# Side-chain swaps in an antibody Fv against a Cytophagales helix-turn-helix protein

The target was a helix-turn-helix protein from Cytophagales.

Target sequence: MPFRLWLVFLQGISLLELMEDKEIITAYGKLLKEYRERLNLSQEALADLIDSHPTHISRLENGHKQPTLVTIFKLAAALDLKPEGYIKAISESLRKE

Starting Fv, numbered sequentially along each chain: VH: QVQLLESGGGLVQPGGSLRLSCAASGFLSYLNVLSWVRQAPGKGLEWVSGIGPSPNDIYYADSVKGRFTISRDNSKNTLYLQMNSLRAEDTAVYYCARAHSVTNPKSGLSYWGQGTLVTVSS VL: QSVLTQPPSASGTPGQRVTISCSGSSSNIGGNDVSWYQQLPGTAPKLLIYKNDRRPSGVPDRFSGSKSGTSASLAISGLQSEDEADYYCSAWDSSLNAGVFGGGTKLTVL

Structure prediction before any mutation:
Amino acid sequence: MPFRLWLVFLQGISLLELMEDKEIITAYGKLLKEYRERLNLSQEALADLIDSHPTHISRLENGHKQPTLVTIFKLAAALDLKPEGYIKAISESLRKE
Amino acid sequence: QVQLLESGGGLVQPGGSLRLSCAASGFLSYLNVLSWVRQAPGKGLEWVSGIGPSPNDIYYADSVKGRFTISRDNSKNTLYLQMNSLRAEDTAVYYCARAHSVTNPKSGLSYWGQGTLVTVSS
Amino acid sequence: QSVLTQPPSASGTPGQRVTISCSGSSSNIGGNDVSWYQQLPGTAPKLLIYKNDRRPSGVPDRFSGSKSGTSASLAISGLQSEDEADYYCSAWDSSLNAGVFGGGTKLTVL
């Protein structure tokens, strides 16, 4: 049993306050938008680079959809990034709050 | 600053062999679709071969099937074209190019090298 | 010859609109997206249009593309002297399982 779940139950803290999944998904989306904008790409232009739709990019950027591992690799390639560098950037973003 | 740099062109006799290289920089070649396109002197463009991220994403024009082999070395970020049984009609500038979509060979070619000249003549 | 058919030449004066046609078949343009390339003298080709009518970053909006049935068209409005080049259409051909190009159109700016 993970230690953090024990601390939450002991302290009476709502499970909604342990929304690390949503924090990760939001951080991914914010970084995706930042990288896309640095390259002066519209959501449609980025979607074309991975043979997808601009609605898919919008949902990822706004934190409404968790990317699949395959999507993470495709988007990293489309942005000319190493996939592991993208994961590292997400982790660093979360530490800064 | 995606860059593609072809090398290995030269003069070769009919029936000979030559290996072209395309050094990629600014992107990971094994995550992209890469192609060879050639242009005979004074003529139009002809698509030759393509390779994608999946092992089964290897394609050839009918004019080169059985004679040319596309490959890449992921550790060197380099694309190759092994050309065997060369003919006079293979004389061309050979361009290396990257597809616009990272996984779709049908998406057009957004980045091109400067080309390397292959001359097949006795 | 080339699988896709283009006129061998086209011309216009500065400021005019010029169109270049590209004719194919159901196995290529009819079922697959069209791309267009500009090739300036002595240089490698440059992608102008992908996915029938979209421009990559850095291509001016005076270049436009369209597709109808098994034919495609490149339009250049506000023609400039630097537009003098060779232009190629291209598509995937599903029966050949390969990319194909048009024969090219030499555009002269008068």
């Amino acid at each position: 049993m993970p230690f953090r779940l024990w601390l939450v139950f002991l302290q009476g803290i709502s499970l909604l306050e342990l929304m690390e999944d949503k924090e990760i998904i939001t951080a991914y989306g914010k970084l995706l938008k930042e990288y896309r904008e640095r390259l002066n790409l519209s959501q449609e232009a980025l979607a074309d680079l991975i043979d997808s739709h601009p609605t898919h990019i919008s949902r990822l950027e706004n934190g409404h959809k968790q990317p699949t591992l395959v999507t993470i690799f495709k988007l990293a390639a489309a942005l000319d990034l190493k996939p592991e560098g993208y994961i590292k950037a997400i982790s660093e973003s979360l530490r800064k709050e | 600053q995606v860059q593609l740099l072809e090398s290995g062109g030269g003069l070769v006799q009919p029936g000979g062999s030559l290996r072209l290289s395309c050094a990629a920089s600014g992107f990971l070649s094994y995550l992209n679709v890469l192609s060879w396109v050639r242009q005979a002197p004074g003529k139009g463009l002809e698509w030759v071969s393509g390779i994608g991220p999946s092992p089964n994403d290897i394609y050839y024009a009918d004019s080169v099937k059985g004679r040319f082999t596309i490959s890449r070395d992921n550790s060197k970020n380099t694309l190759y074209l092994q050309m065997n049984s060369l003919r006079a009609e293979d004389t061309a500038v050979y361009y290396c190019a990257r597809a616009h979509s990272v996984t779709n060979p049908k998406s057009g070619l957004s980045y091109w090298g400067q080309g390397t000249l292959v001359t097949v003549s006795s | 010859q080339s699988v896709l058919t283009q006129p061998p030449s086209a011309s216009g004066t500065p400021g005019q609109r010029v169109t270049i046609s590209c004719s194919g078949s159901s196995s290529n343009i009819g079922g697959n997206d069209v791309s267009w390339y500009q090739q300036l003298p002595g240089t490698a080709p440059k992608l102008l249009i992908y996915k029938n009518d979209r421009r990559p970053s850095g291509v001016p909006d005076r270049f436009s593309g369209s597709k109808s049935g098994t034919s495609a068209s490149l339009a250049i409005s506000g023609l400039q002297s630097e537009d003098e080049a060779d232009y190629y259409c291209s598509a995937w051909d599903s029966s050949l399982n390969a990319g194909v190009f048009g024969g090219g159109t030499k555009l002269t700016v008068l």

All structures came from models, and every effect on binding was predicted from those modelled interfaces rather than measured.

## Heavy-chain L to F at position 31 and S to W at position 101

This design ranked far lower than the starting Fv, which remained the parent. Heavy-chain L31 in CDR-H1 had rested against target A77 and P83, while S101 in CDR-H3 hydrogen-bonded to the backbone of target L49. No reliable complex emerged with the aromatic replacements. Either ring may have been too bulky for its site.

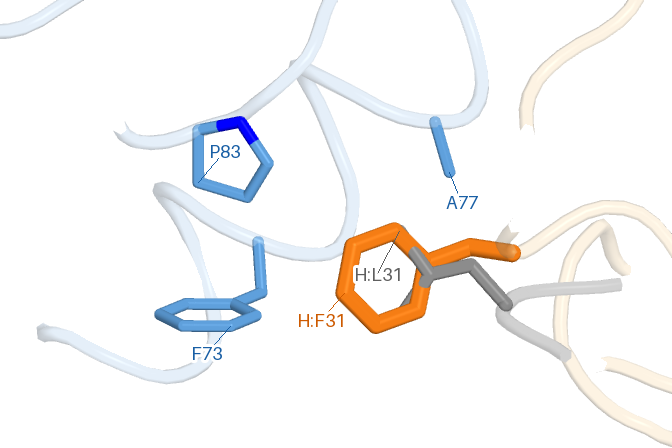
Heavy-chain L to F at position 31 near target F73, A77 and P83, with the old side chain gray, the new one orange and target residues blue. Dashes in these pictures mark polar contacts in a single prediction; the text follows the consensus of the predictions, so the two can differ.

## Heavy-chain F to L at position 27 and L to I at position 28, light-chain K to F at position 51

Predicted affinity decreased sharply, and the parent was kept. Heavy-chain F27 had grazed target D80, L28 had leaned on target K82, and light-chain K51 in CDR-L2 had formed a salt bridge with target D48. The new binding geometry was uncertain. Removing that charge pair was a plausible cause, though the CDR-H1 swaps could also have contributed.

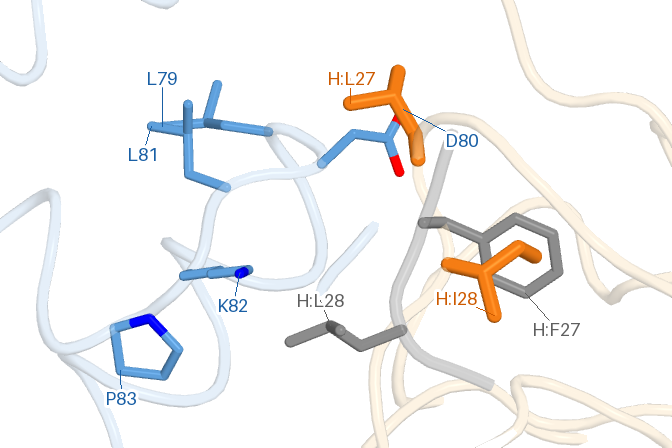
Heavy-chain F to L at position 27 and L to I at position 28, laid onto the parent's pose beside target D80 and K82.

## Heavy-chain N to R at position 32

The predicted effect was positive, and this design became the parent. Heavy-chain N32 had made no lasting target contact. R32 formed a salt bridge with target D80, already paired with heavy-chain R98, and hydrogen-bonded to the backbone of target A77. Its length and charge apparently suited this acidic spot just beyond a helix. Heavy-chain V2 and F27 also settled against D80, while S101 moved its hydrogen bond from the target L49 backbone to target D51.

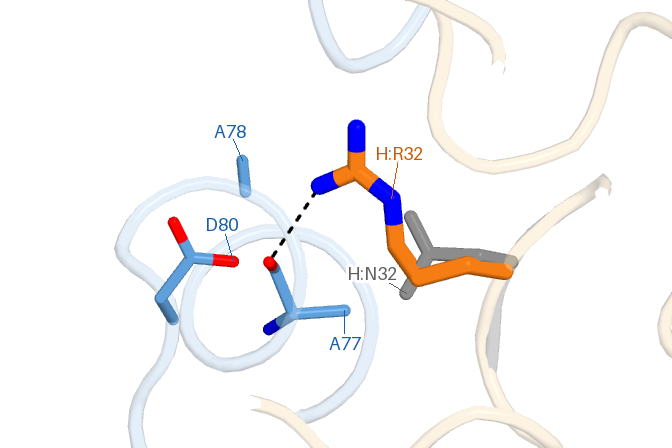
Heavy-chain N to R at position 32, with target A77, A78 and D80.

## Heavy-chain H to L at position 100, light-chain S to L at position 57

Together these swaps were expected to help, and both were carried forward. In CDR-H3, H100 had touched target L49, whereas L100 lay against both D48 and L49. In CDR-L2, S57 had only brushed target L39 and N40, whereas L57 sat against N40. Better nonpolar packing may have outweighed the loss of the contact between heavy-chain V2 and target D80, but neither swap was tested alone.

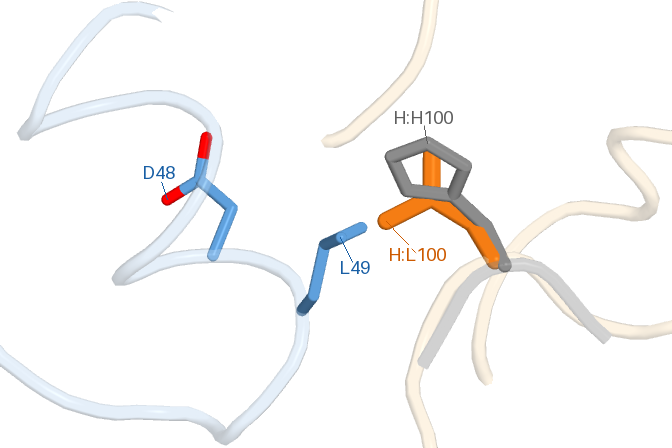
Heavy-chain H to L at position 100, with target D48 and L49.

## Heavy-chain L to F at position 100, light-chain P to L at position 56 and L to S at position 57

Predicted affinity was essentially unchanged, so the parent stayed. Heavy-chain F100 covered target D48 and L49 as leucine had. Light-chain position 56 remained off the interface, and S57 traded packing against target N40 for a hydrogen bond to its backbone. These sites appeared tolerant, although opposing effects could have cancelled.

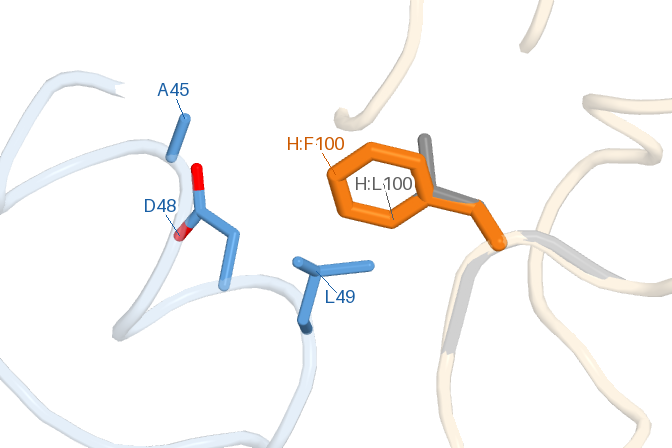
Heavy-chain L to F at position 100, with target A45, D48 and L49.

## Heavy-chain L to P at position 28, N to T at position 104 and P to I at position 105

This design ranked higher and replaced the parent. Heavy-chain P28 met target L81 as well as K82, which leucine had already touched. T104, like asparagine, only skimmed target D51, and position 105 stayed out of contact. Elsewhere, heavy-chain R32 gained packing against target A77, and V102 against target I50 and K74. Moving prolines may have reshaped the two loops into a closer fit, but no single swap could be credited.

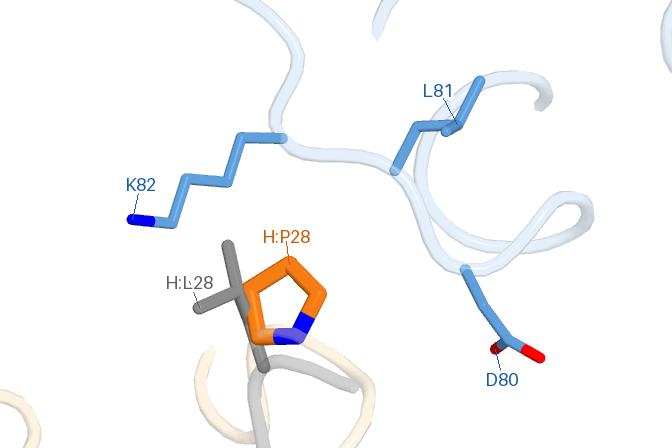
Heavy-chain L to P at position 28, with target D80, L81 and K82.

## Light-chain P to Q at position 56

The predicted effect was neutral, and the swap was not retained. Neither proline nor glutamine held a contact with the target, consistent with the earlier leucine at this CDR-L2 position.

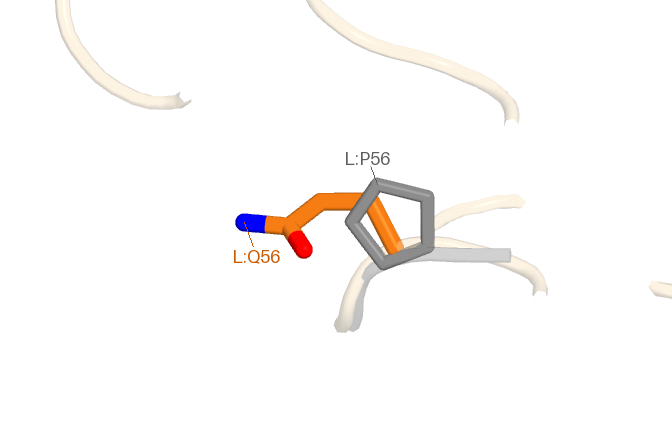
Light-chain P to Q at position 56, with no target residue close enough to draw.

## Heavy-chain Y to N at position 30, S to I at position 101 and T to K at position 103

These swaps were expected to hurt considerably and were dropped. In the parent, heavy-chain S101 and T103 both hydrogen-bonded to target D51. I101 had no hydroxyl to offer and only grazed target D48, L49 and D51. K103 still lay against target K74, but lost the hydrogen bond and brought like charges together. N30 gave up tyrosine's faint contact with target P83 and E84, and heavy-chain V102 withdrew from K74. A new salt bridge from light-chain K51 to target D51 apparently could not compensate.

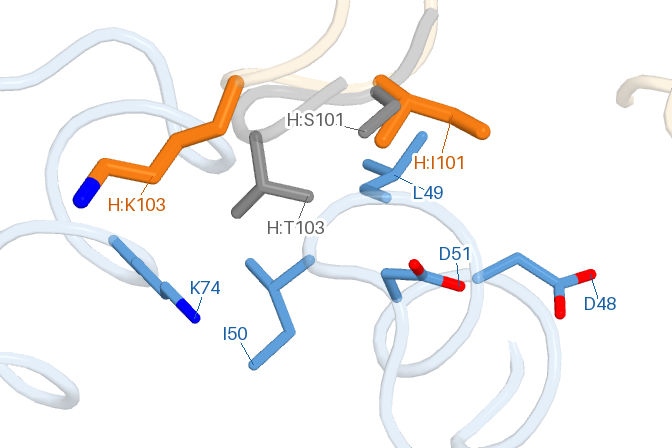
Heavy-chain T to K at position 103 and S to I at position 101, with target D48, L49, D51 and K74.

## Heavy-chain G to K at position 26, light-chain Y to F at position 50 and L to M at position 57

Predicted affinity decreased, leaving the parent in place. Light-chain F50, a framework residue, still rested on target D48 but lacked tyrosine's hydrogen bond to it. Light-chain K51 lost its packing against D48 while gaining a hydrogen bond to that residue's backbone and a salt bridge with target D51. Light-chain M57 kept the contact with target N40, and heavy-chain K26 approached target D80 as loosely as glycine had. The missing hydroxyl seemed the likeliest cause.

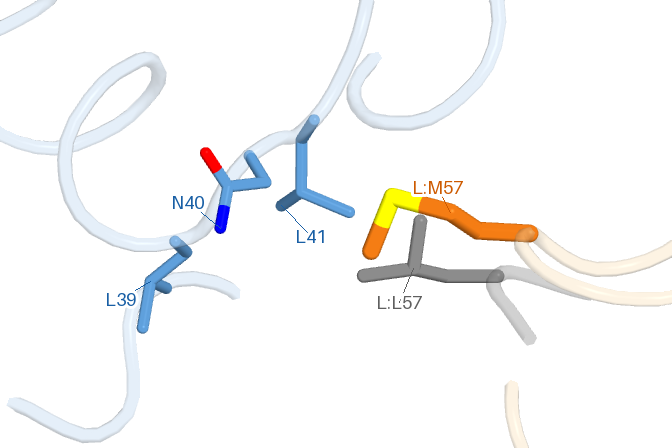
Light-chain L to M at position 57, with target L39, N40 and L41.

## Heavy-chain Y to F at position 30, R to Y at position 32 and S to A at position 101

The predicted effect was strongly negative, and none of the swaps was kept. No dependable pose was found. Heavy-chain Y30 had been peripheral, but Y32 could not reproduce arginine's salt bridge with target D80, and A101 could not replace serine's hydrogen bond to target D51. Weakening both polar anchors at once may explain the result.

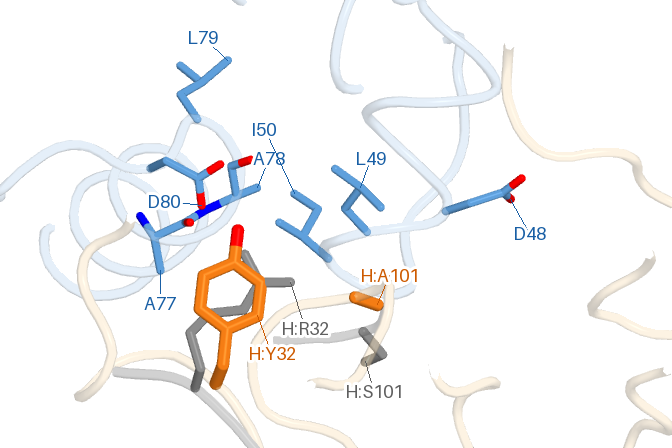
Heavy-chain R to Y at position 32 and S to A at position 101, laid onto the parent's pose near target L49, A77 and D80.

## Heavy-chain L to W at position 100 and V to P at position 102

This pair ranked far below the parent and was discarded. Heavy-chain V102 had nestled among target I50, K74, A77 and A78 and made a backbone-to-backbone hydrogen bond with target L49. P102, which has no backbone NH, lost that bond and touched only the alanines. The hydrogen bonds from heavy-chain S101 and T103 to target D51 also vanished, as did R32's packing against A77. W100 still covered target L49 and reached D48, so proline was the more likely source of the disruption.

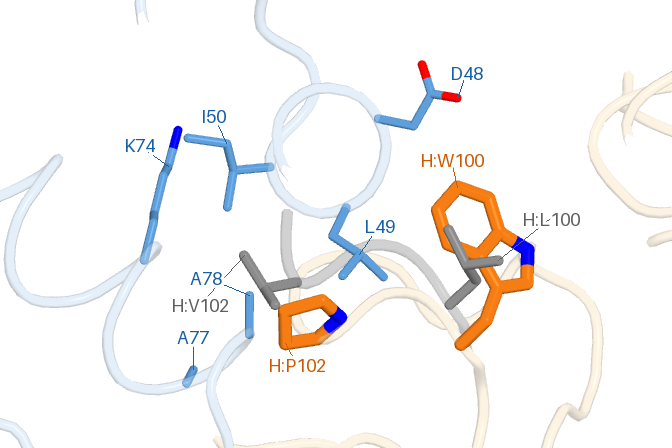
Heavy-chain V to P at position 102 and L to W at position 100, with target D48, L49, I50, K74, A77 and A78.

## Heavy-chain P to Y at position 28, V to F at position 102 and T to Q at position 103

Predicted affinity fell steeply, and the parent stood. The design could not be placed on the target with confidence. Phenylalanine may have overfilled valine's site between the target helices, while glutamine may have been too long to mimic threonine's bond to target D51. Tyrosine also replaced the compact proline beside target L81 and K82.

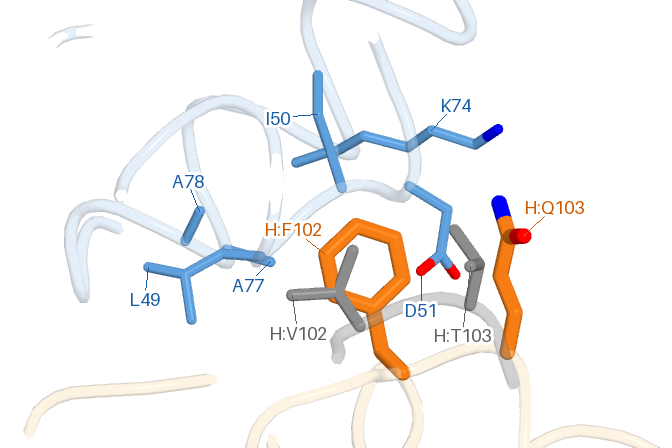
Heavy-chain V to F at position 102 and T to Q at position 103, with target I50, D51, K74, A77 and A78.

## Heavy-chain G to P at position 26 and R to S at position 32, light-chain K to D at position 51

A large negative effect was predicted, so the parent was retained. The modelled pose was unreliable. Heavy-chain S32 lacked the reach and charge to pair with target D80, and light-chain D51 put an acid where lysine had paired with target D48, probably causing repulsion. Proline may also have strained the backbone where heavy-chain G26 had skirted D80.

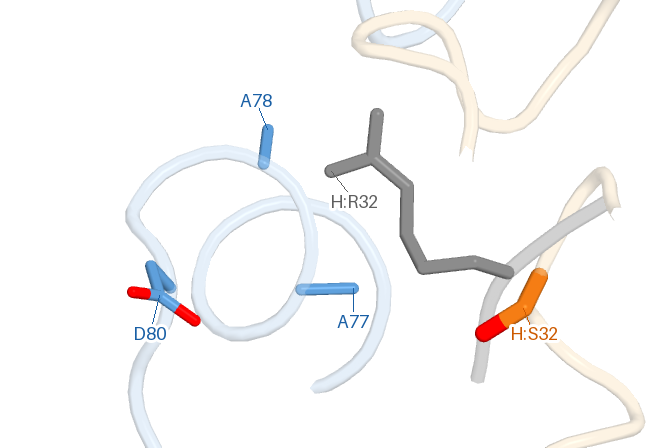
Heavy-chain R to S at position 32, with target A77, A78 and D80.

## Heavy-chain V to A at position 33 and A to P at position 99, light-chain P to Q at position 56

Predicted affinity increased, and this design became the parent. None of these positions held a target contact before or after, and the only gain was heavy-chain V2 returning to target D80. The light-chain swap had been neutral alone, pointing to the heavy-chain pair. They may have adjusted the bases of CDR-H1 and CDR-H3, but the contacts did not explain the improvement.

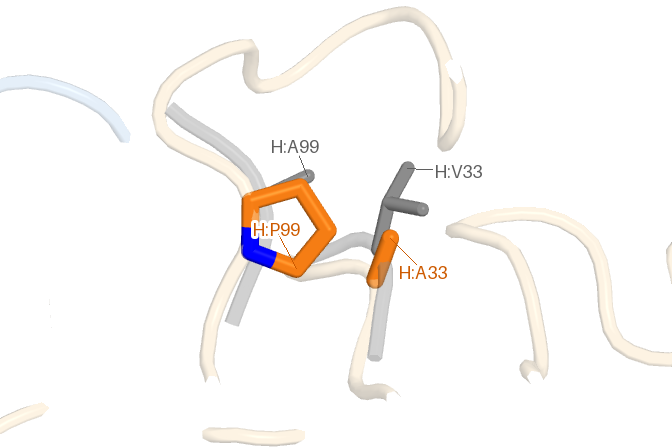
Heavy-chain V to A at position 33 and A to P at position 99, with no target residue close enough to draw.

## Heavy-chain L to F at position 31 and R to M at position 32, light-chain K to R at position 51

The design ranked much lower and was not adopted. It yielded no trustworthy complex. Heavy-chain M32 kept a long side chain but lacked the charge and hydrogen-bond donors that arginine had offered target D80 and A77. F31 may have crowded target A77 and P83. Light-chain R51 preserved the positive charge that had faced target D48, but its own effect could not be separated.

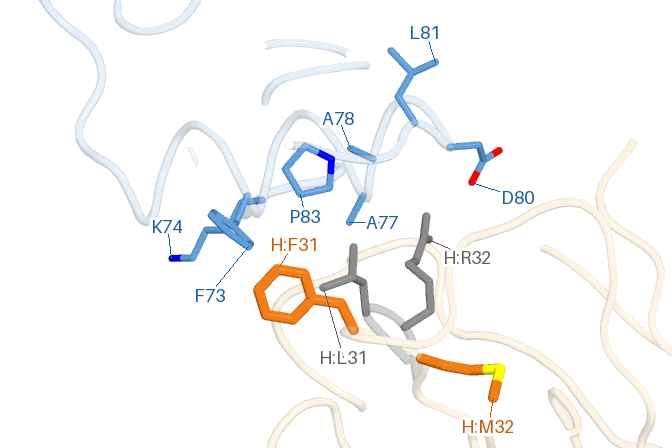
Heavy-chain L to F at position 31 and R to M at position 32, with target F73, A77, D80 and P83.

## Light-chain Y to G at position 50

This swap was expected to hurt, and tyrosine was kept. Glycine lost both the packing and the hydrogen bond to target D48. Light-chain K51 shifted its salt bridge from D48 to target D51 and hydrogen-bonded to the D48 backbone instead. Together with the earlier phenylalanine design, this suggested that tyrosine's hydroxyl mattered at this acidic site.

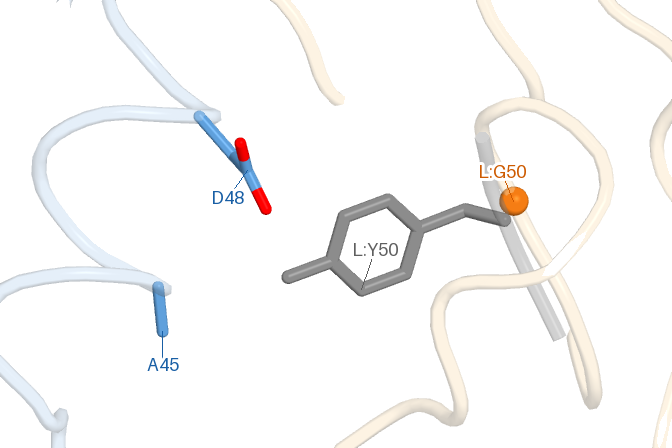
Light-chain Y to G at position 50, with target A45 and D48.

## The final design and what the target favored

The best design was the parent that first carried heavy-chain A33 and P99. It ranked far higher than the start and had a confidently modelled interface. It also carried heavy-chain P28, R32, L100, T104 and I105, and light-chain Q56 and L57.

Final sequence: VH: QVQLLESGGGLVQPGGSLRLSCAASGFPSYLRALSWVRQAPGKGLEWVSGIGPSPNDIYYADSVKGRFTISRDNSKNTLYLQMNSLRAEDTAVYYCARPLSVTTIKSGLSYWGQGTLVTVSS VL: QSVLTQPPSASGTPGQRVTISCSGSSSNIGGNDVSWYQQLPGTAPKLLIYKNDRRQLGVPDRFSGSKSGTSASLAISGLQSEDEADYYCSAWDSSLNAGVFGGGTKLTVL

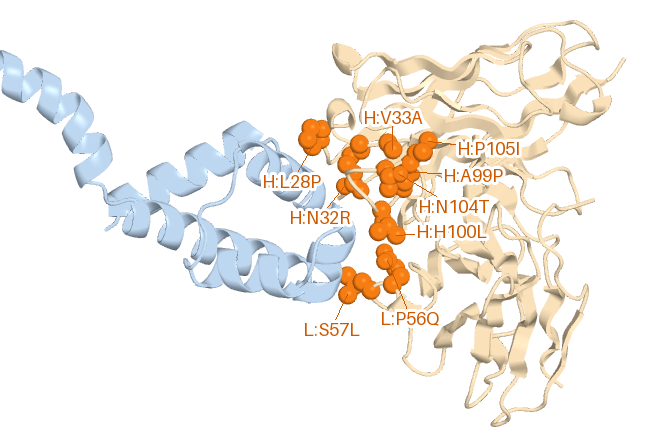
The final complex, with the target pale blue, the binder pale orange and side chains that differ from the start as orange spheres.

The predictions favored a compact nonpolar center surrounded by partners for the target's acids. Heavy-chain V102 supplied the center, fitting against target I50, K74, A77 and A78 while its backbone bonded to L49. Heavy-chain L100, L31 and P28 extended the packing to target L49, P83 and the L81–K82 loop, respectively.

Around that center, target D80 favored positive charge from heavy-chain R32 and R98, with R32 the only gain traced to a single swap. Target D51 was matched by the small hydroxyl side chains of heavy-chain S101 and T103. Target D48 was held by light-chain Y50, K51 and R54, the last also pairing with target E44. Light-chain positions 56 and 57 appeared more permissive.

The predictions argued against removing those charges or hydroxyls, placing like charges opposite target D48 or K74, putting aromatic rings at heavy-chain 31, 101 or 102, and using proline at heavy-chain 102. Apart from the loss of light-chain Y50, these cautions came from combined swaps and were less certain individually.